Q: The target is an SRPBCC domain-containing protein from Flavobacterium.

Target sequence: MNHLPIKIDKDYTNRQISIISEFNAPKDKIWNAFTNPEITDKWWAPKPYQAITKKANFKDGGQWLYYMLSPEGEKHWCFAEFKNIRPMESYEASDAFCDENGKVNTDFPRMNWTNSFHEENGITKVTNEIIFSQEEDMKQILEMGFEEGYSAGLNQLNDLLNQ

Starting minibinder: EEHVETLRDLAGFYFRIRKRTRRALRASTDPEERARLRALLRRLARFKFGFVPPGAPISVRSDDGEPQDPAEVLAILREINRELRAILGE

Modelled complex:
């Protein structure tokens, strides 16, 4: 079983979380896994939750509106809004917890992602840089188990790629 | 009264109460009021929400890891919120 190398760095001064993961797969597969909801729905939500996309438009100003479905049937709505897409290289995403209509839930932090993709020798390095407006928001998301949750999602993607 | 149907609603309520309590504590200069606010924070600290990105809660547990009934947690949060509102004069 191939382990996925994941490195997580926290910089409280700059209110930034940096995640580096290295997939033994070509960049086009990894890019597609992050940007095509037919694939993202299969790995984004740690089990036993399931990600279900309501609508998606991967372009500058486009939105991914989805929910994580609990095993009890609860729907936990989220969206991402995309900008500065450089195909196969990078994109930015502004995430929010929301209701089914995309209205932001202010009880939870917002995350501003920059996701970058670099391939060398059949290995794709993904860099996720997440910036928070407030240090308190960064501390809250970490307290909420973000490291464990996102690492579980990344490992699920790795498993999917090794099918 | 706060409308809570899901674990997400419960987690949101928890974080809102905690944030308000922390803000009140930072602003307070009255030793008796500060002691009451710290007691509320200690009660809040007994809960830990497990999450997945972007923050779908998958459990609520005590600080020693035991699973907690969301209905019982909600009742306690409502008690804490009532005390907080009383301290703030609301």
């Amino acid at each position: 079983m191939n382990h996925l190398p994941i490195k997580i760095d926290k910089d409280y001064t700059n209110r930034q979380i940096s995640i580096i993961s290295e997939f033994n797969a070509p960049k086009d597969k990894i890019w597609n896994a992050f940007t095509n909801p037919e694939i993202t729905d299969k790995w984004w939500a740690p089990k036993p939750y399931q990600a279900i996309t309501k609508k998606a438009n991967f372009k500058d100003g486009g939105q991914w509106l989805y929910y994580m479905l609990s095993p009890e049937g609860e729907k936990h709505w989220c969206f991402a809004e995309f900008k500065n897409i450089r195909p196969m290289e990078s994109y930015e995403a502004s995430d929010a917890f929301c209701d089914e209509n995309g209205k932001v839930n202010t009880d939870f932090p917002r995350m501003n992602w920059t996701n970058s993709f670099h391939e060398e020798n059949g290995i794709t390095k993904v860099t996720n840089e997440i910036i928070f407006s407030q240090e308190e928001d960064m501390k809250q998301i970490l307290e909420m188990g973000f490291e464990e949750g996102y690492s579980a999602g990344l490992n699920q993607l790795n498993d999917l790629l090794n099918q | 009264e706060e409308h809570v149907e899901t674990l997400r609603d419960l987690a949101g309520f928890y974080f809102r109460i905690r944030k308000r309590t922390r803000r009140a504590l930072r602003a307070s200069t009255d030793p008796e009021e500060r002691a009451r606010l710290r007691a509320l924070l200690r009660r809040l600290a007994r809960f830990k929400f497990g999450f997945v990105p972007p923050g779908a809660p998958i459990s609520v547990r005590s600080d020693d890891g035991e699973p907690q009934d969301p209905a019982e947690v909600l009742a306690i949060l409502r008690e804490i919120n009532r005390e907080l509102r009383a301290i703030l004069g609301e």

A: All structures and outcomes here are computed predictions, not laboratory measurements.

Q: Is F15R+F49L+A56L deleterious to binding?

A: Yes, it is predicted to be severely deleterious. Originally, binder Phe15 rests against target Phe108, Gln140 and Met144, binder Phe49 grazes target Glu143 and Met144, and binder Ala56 meets target His76. The mutant cannot be placed reliably, and no single replacement can be blamed.

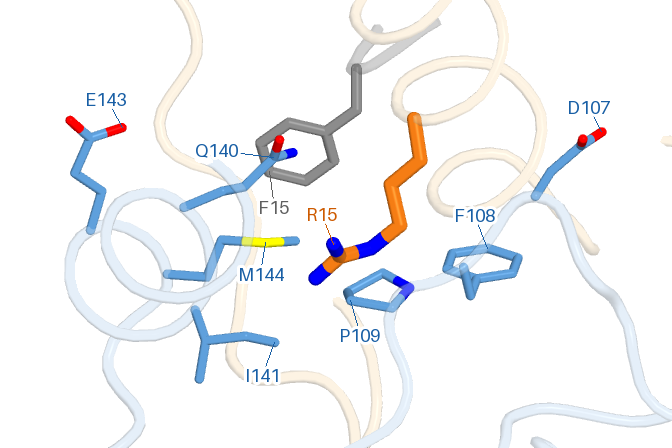
F15R is shown near target Phe108, Gln140 and Met144, with the old side chain gray, the new one orange and target residues blue. The close-ups each come from a single predicted structure, whose polar contacts are dashed; the discussion ignores those that don't recur across predictions.

Q: Would ordering R18Y give me a better binder?

A: No, a much worse one, as modelled. Arg18, in the binder's first helix, forms a salt bridge with target Glu143. Tyrosine lacks the charge for that pairing, which may be why no convincing complex emerges.

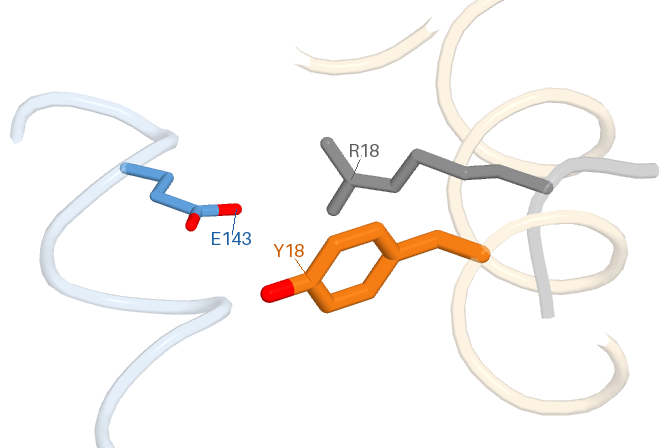
R18Y is shown beside target Glu143.

Q: Would you expect G12R to loosen the binder's hold?

A: Yes, the predicted hold loosens greatly. Gly12, on the same helix, just brushes target Asp107 and Phe108. The mutant has no dependable placement, perhaps because there is little room for a long side chain.

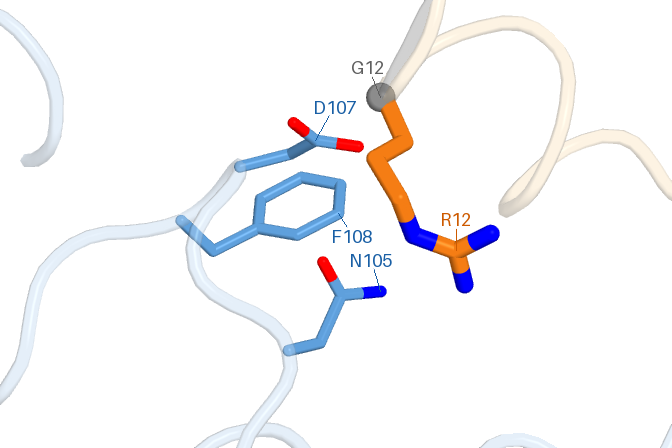
G12R is overlaid on the earlier pose, near target Asn105, Asp107 and Phe108.

Q: Should Y14F+K19R+R38E leave binding intact, or change it?

A: It changes predicted binding for the better and becomes the baseline. In the binder's first helix, Arg19 reaches target Glu136 where Lys19 had no stable partner, while Phe14 gives up tyrosine's faint contact with target Glu143. Binder position 38, in the second helix, makes no lasting contact either way. The binder also shifts, its Ile58 gaining a backbone hydrogen bond to target Tyr49 as its Phe51 and Val52 lose packing. Arg19 is a plausible contributor, but its effect is not isolated.

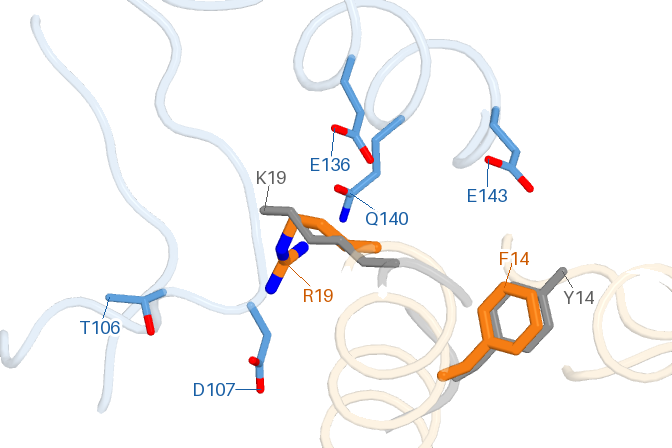
K19R and Y14F are shown with target Glu136, Gln140 and Glu143.

Q: True or false: with R8K, the binder no longer binds as well as the baseline.

A: True, it is predicted to bind less well. Arg8, in the binder's first helix, lies against target His76, Trp77, Phe97 and Phe108 and hydrogen-bonds to the backbone of Trp77 and Cys98. Lysine keeps those bonds but loses the packing with Trp77 and Phe97. Arginine's broad, flat tip probably suits these aromatic surroundings better.

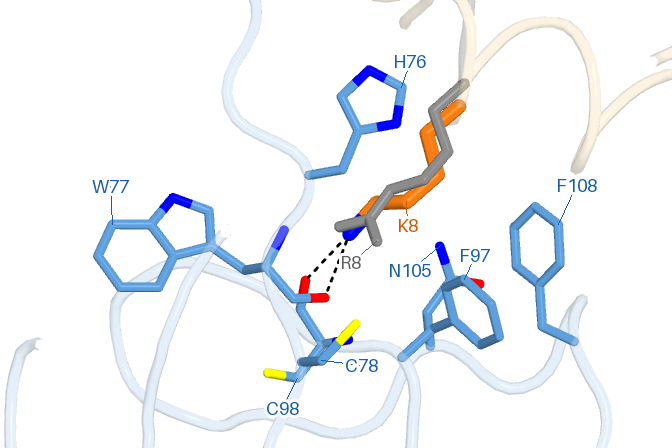
R8K is shown among target His76, Trp77, Phe97, Cys98 and Phe108.

Q: Is R19E deleterious?

A: Yes, strongly so in the prediction. Binder Arg19 sits against target Glu136, so a glutamate could be repelled there. No trustworthy arrangement of the two proteins remains.

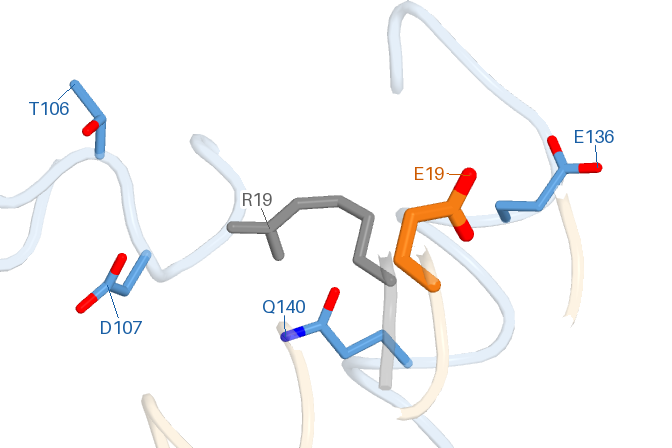
R19E is shown near target Glu136 and Gln140.

Q: Would F15E give me a better binder than I have now?

A: No, the expected binding is far worse, with no reliable pose. Binder Phe15 covers target Phe108, Gln140 and Met144, and burying a charge on that largely oily patch is probably costly.

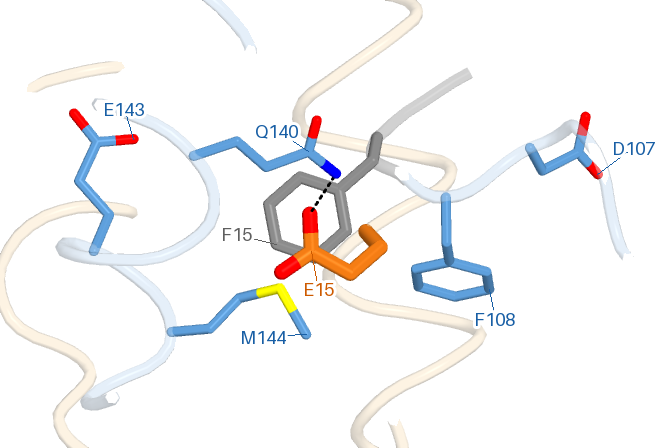
F15E is shown facing target Phe108, Gln140 and Met144.

Q: Would you expect G50V to loosen the hold?

A: No, it tightens the modelled hold and joins the baseline. Gly50, in the binder's first strand, skims target Met144, while valine has no consistent target contact. The binder moves, however, bringing its Phe51 onto target Met144 and its Val52 and Ala56 onto target Tyr49, while giving up contacts with target Glu74 and packing against Trp77. Valine favors strands, so it may help indirectly by steadying this one.

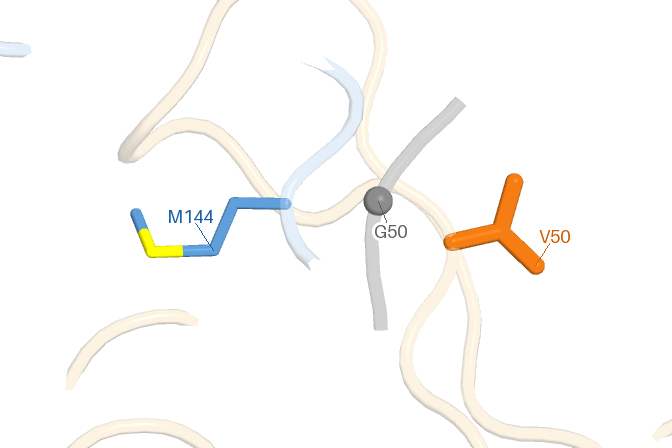
G50V is shown beside target Met144.

Q: Should I expect F15L+R22H+V52L to leave binding intact?

A: No, expect a large change for the worse. Binder Phe15 now touches target Phe108, Gln140, Glu143 and Met144, and leucine retains only Phe108. Binder His22 loses arginine's slight contact with target Glu136, and binder Leu52 only grazes target Tyr49 and nearby residues. The hydrogen bond from binder Arg19 to target Gln140 also goes. Any of these losses could matter.

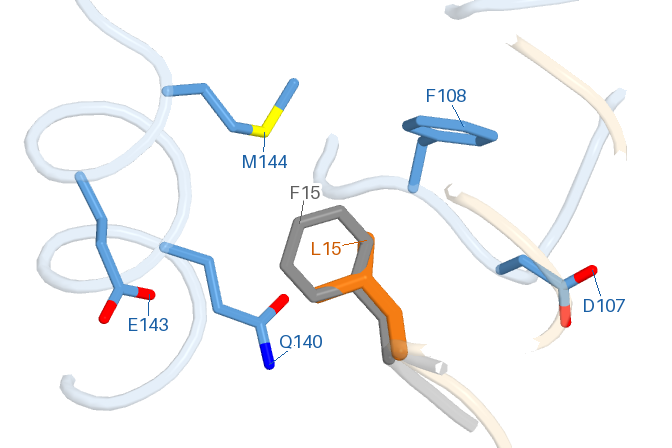
F15L is shown with target Phe108, Gln140, Glu143 and Met144.

Q: True or false: F15I+R19E+R22V binds less well than the baseline.

A: True, far less well by prediction, and its placement is uncertain. In the baseline, binder Arg19 forms salt bridges with target Glu136 and Asp137 and a hydrogen bond with Gln140. R19E alone was already damaging and may suffice here, so the effects of losing the binder's Phe15 ring and peripheral Arg22 cannot be separated out.

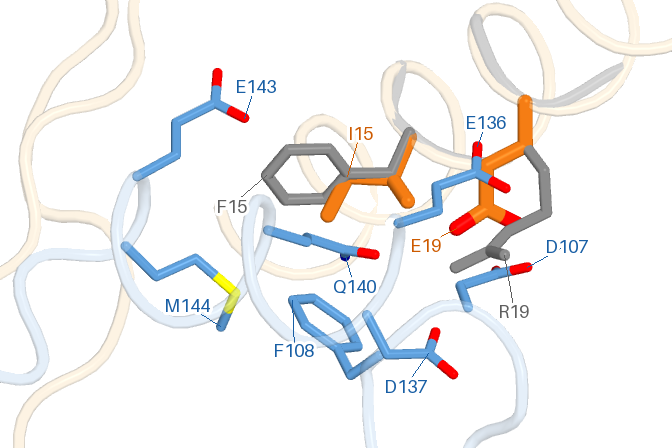
F15I and R19E are overlaid on the earlier pose, near target Phe108, Glu136, Asp137 and Met144.

Q: Is F15L deleterious on its own?

A: Yes, computed binding falls sharply. Leucine still meets target Phe108 and Met144, but loses Gln140 and Glu143, and the binder shifts. Being hydrophobic is apparently not enough: the patch seems to need the ring's reach and flat face.

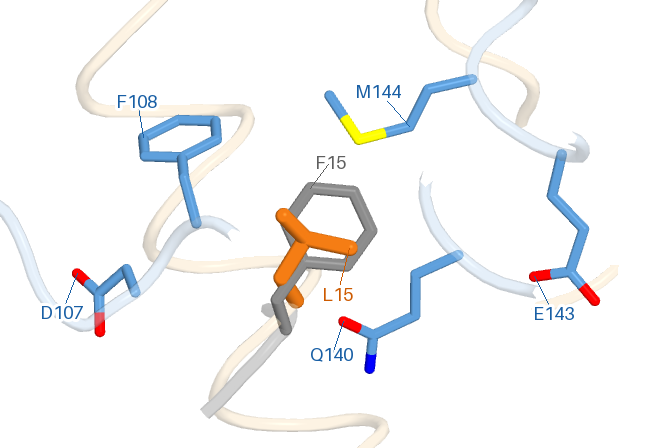
F15L is shown against target Phe108, Gln140, Glu143 and Met144.

Q: Would ordering F51S give me a better binder?

A: No, a worse one is predicted. Phe51, in the binder's first strand, leans on target Met144, whereas Ser51 holds that residue through a hydrogen bond between backbones. The binder's Val52 and Ala56 also come off target Tyr49, although its Arg8, Ala11 and Pro57 gain contacts. The lost hydrophobic packing probably outweighs those gains.

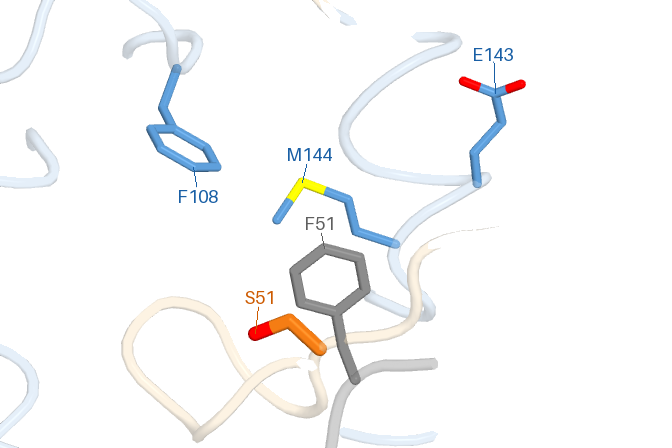
F51S is shown near target Phe108, Glu143 and Met144.

Q: Would R19Q loosen the hold?

A: Yes, the predicted hold is much looser, with no well-defined complex. Glutamine can hydrogen-bond but cannot replace arginine's salt bridges to target Glu136 and Asp137. Since the starting lysine is tolerated while glutamine and glutamate fare badly, positive charge appears to be what this position needs.

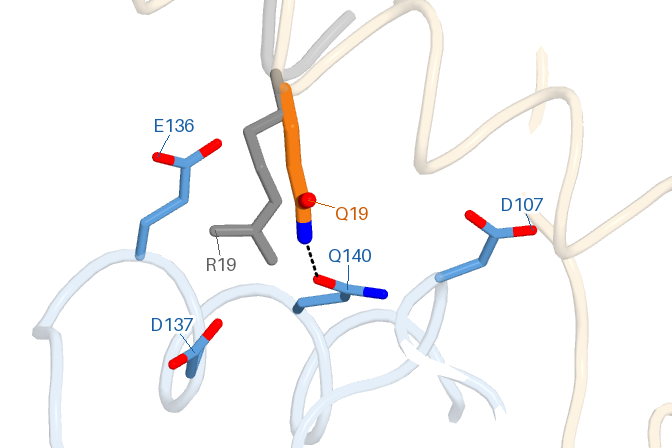
R19Q is shown with target Glu136, Asp137 and Gln140.

Q: Should A11I leave binding intact, or change it?

A: It changes modelled binding for the worse. Ala11, in the binder's first helix, scarcely reaches target Phe108, while isoleucine presses against it. The binder shifts and, despite gains at its Thr6 and Arg8, its Phe15 leaves target Phe108 and its Val52 and Ala56 leave target Tyr49. The added bulk seems to displace more useful contacts.

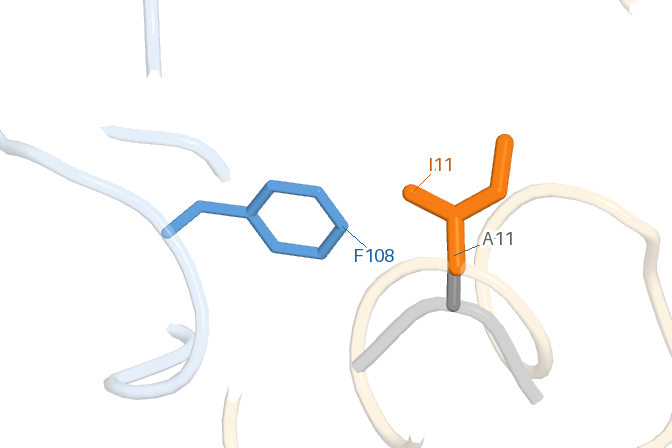
A11I is shown beside target Phe108.

Q: True or false: with P54Y, binding falls below the baseline.

A: True, predicted binding is weaker. Pro54, in a binder loop, lightly touches target Phe97 and Met144. Tyrosine nestles against target Pro46, Met68, Met111, Phe146 and Gly149, with backbone hydrogen bonds to Met144 and Gly145, and binder Arg26 gains a salt bridge to target Glu136. These richer contacts do not explain the decline.

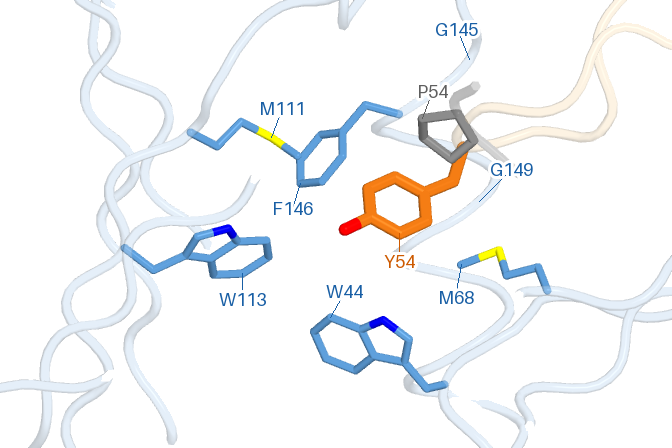
P54Y is shown among target Met68, Met111, Phe146 and Gly149.

Q: Is P53G deleterious to binding?

A: No, it is predicted to be highly advantageous and enters the baseline. Pro53, in the binder's first strand, only brushes target Pro46 and Tyr49, and glycine's contacts with target Pro46, Met144, Gly145 and Gly149 are similarly light. Elsewhere, binder Thr6 settles against target Glu74 and His76 and binder Leu7 gains a backbone hydrogen bond to that glutamate, while binder Ala56 leaves the histidine. Glycine's flexibility may let the whole binder seat better.

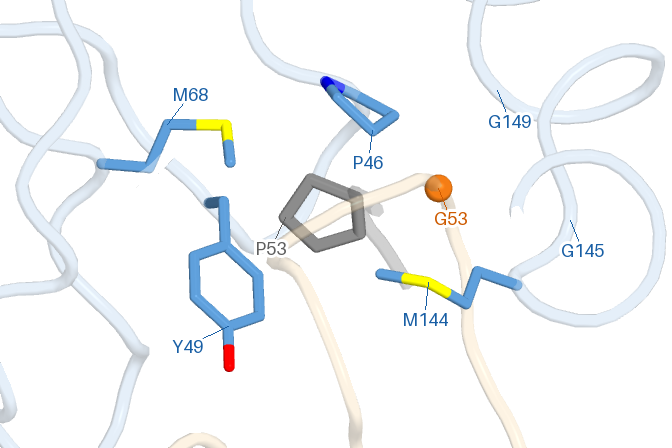
P53G is shown near target Pro46, Tyr49, Met144, Gly145 and Gly149.

Q: Which design is best overall?

A: The one carrying Y14F+K19R+R38E+G50V+P53G, which has a confidently modelled interface and is predicted to bind far better than the start.

Its sequence: EEHVETLRDLAGFFFRIRRRTRRALRASTDPEERARLEALLRRLARFKFVFVGPGAPISVRSDDGEPQDPAEVLAILREINRELRAILGE

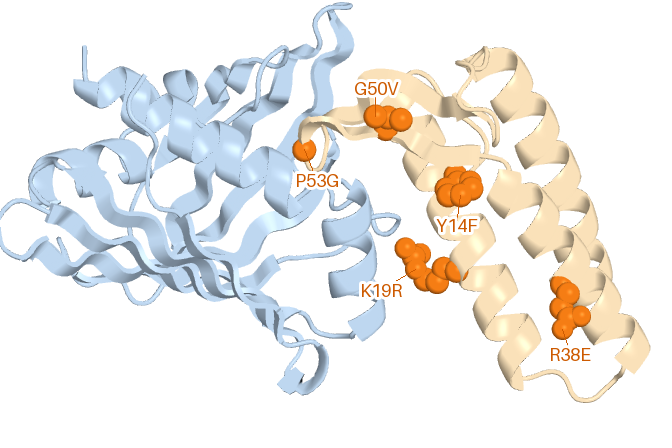
The final complex is shown with the target pale blue, the binder pale orange and side chains that differ from the start as orange spheres.

Q: What does this target want from a binder?

A: On the binder's first helix, the predictions favor an aromatic Phe15 over target Phe108 and Met144, and Arg8 among target His76, Phe97 and Phe108. They also favor positive charge at binder positions 18 and 19, facing the acidic stretch from target Glu136 to Glu143. Binder Arg16 and Arg23 add salt bridges to target Asp107 and Glu136, though no mutant tests them.

Along the binder's strands and loop, they favor hydrophobic Phe51 on target Met144, proline over tyrosine at 54, and Val50 and Gly53, which probably help through backbone shape. Binder Val52, Ala56 and Pro57 gather around target Tyr49.

They disfavor bulk at binder positions 11 and 12, losing the ring at 15 or 51, lysine at 8, and removing the positive charge at 18 or 19. Extra contacts alone do not guarantee better predicted binding.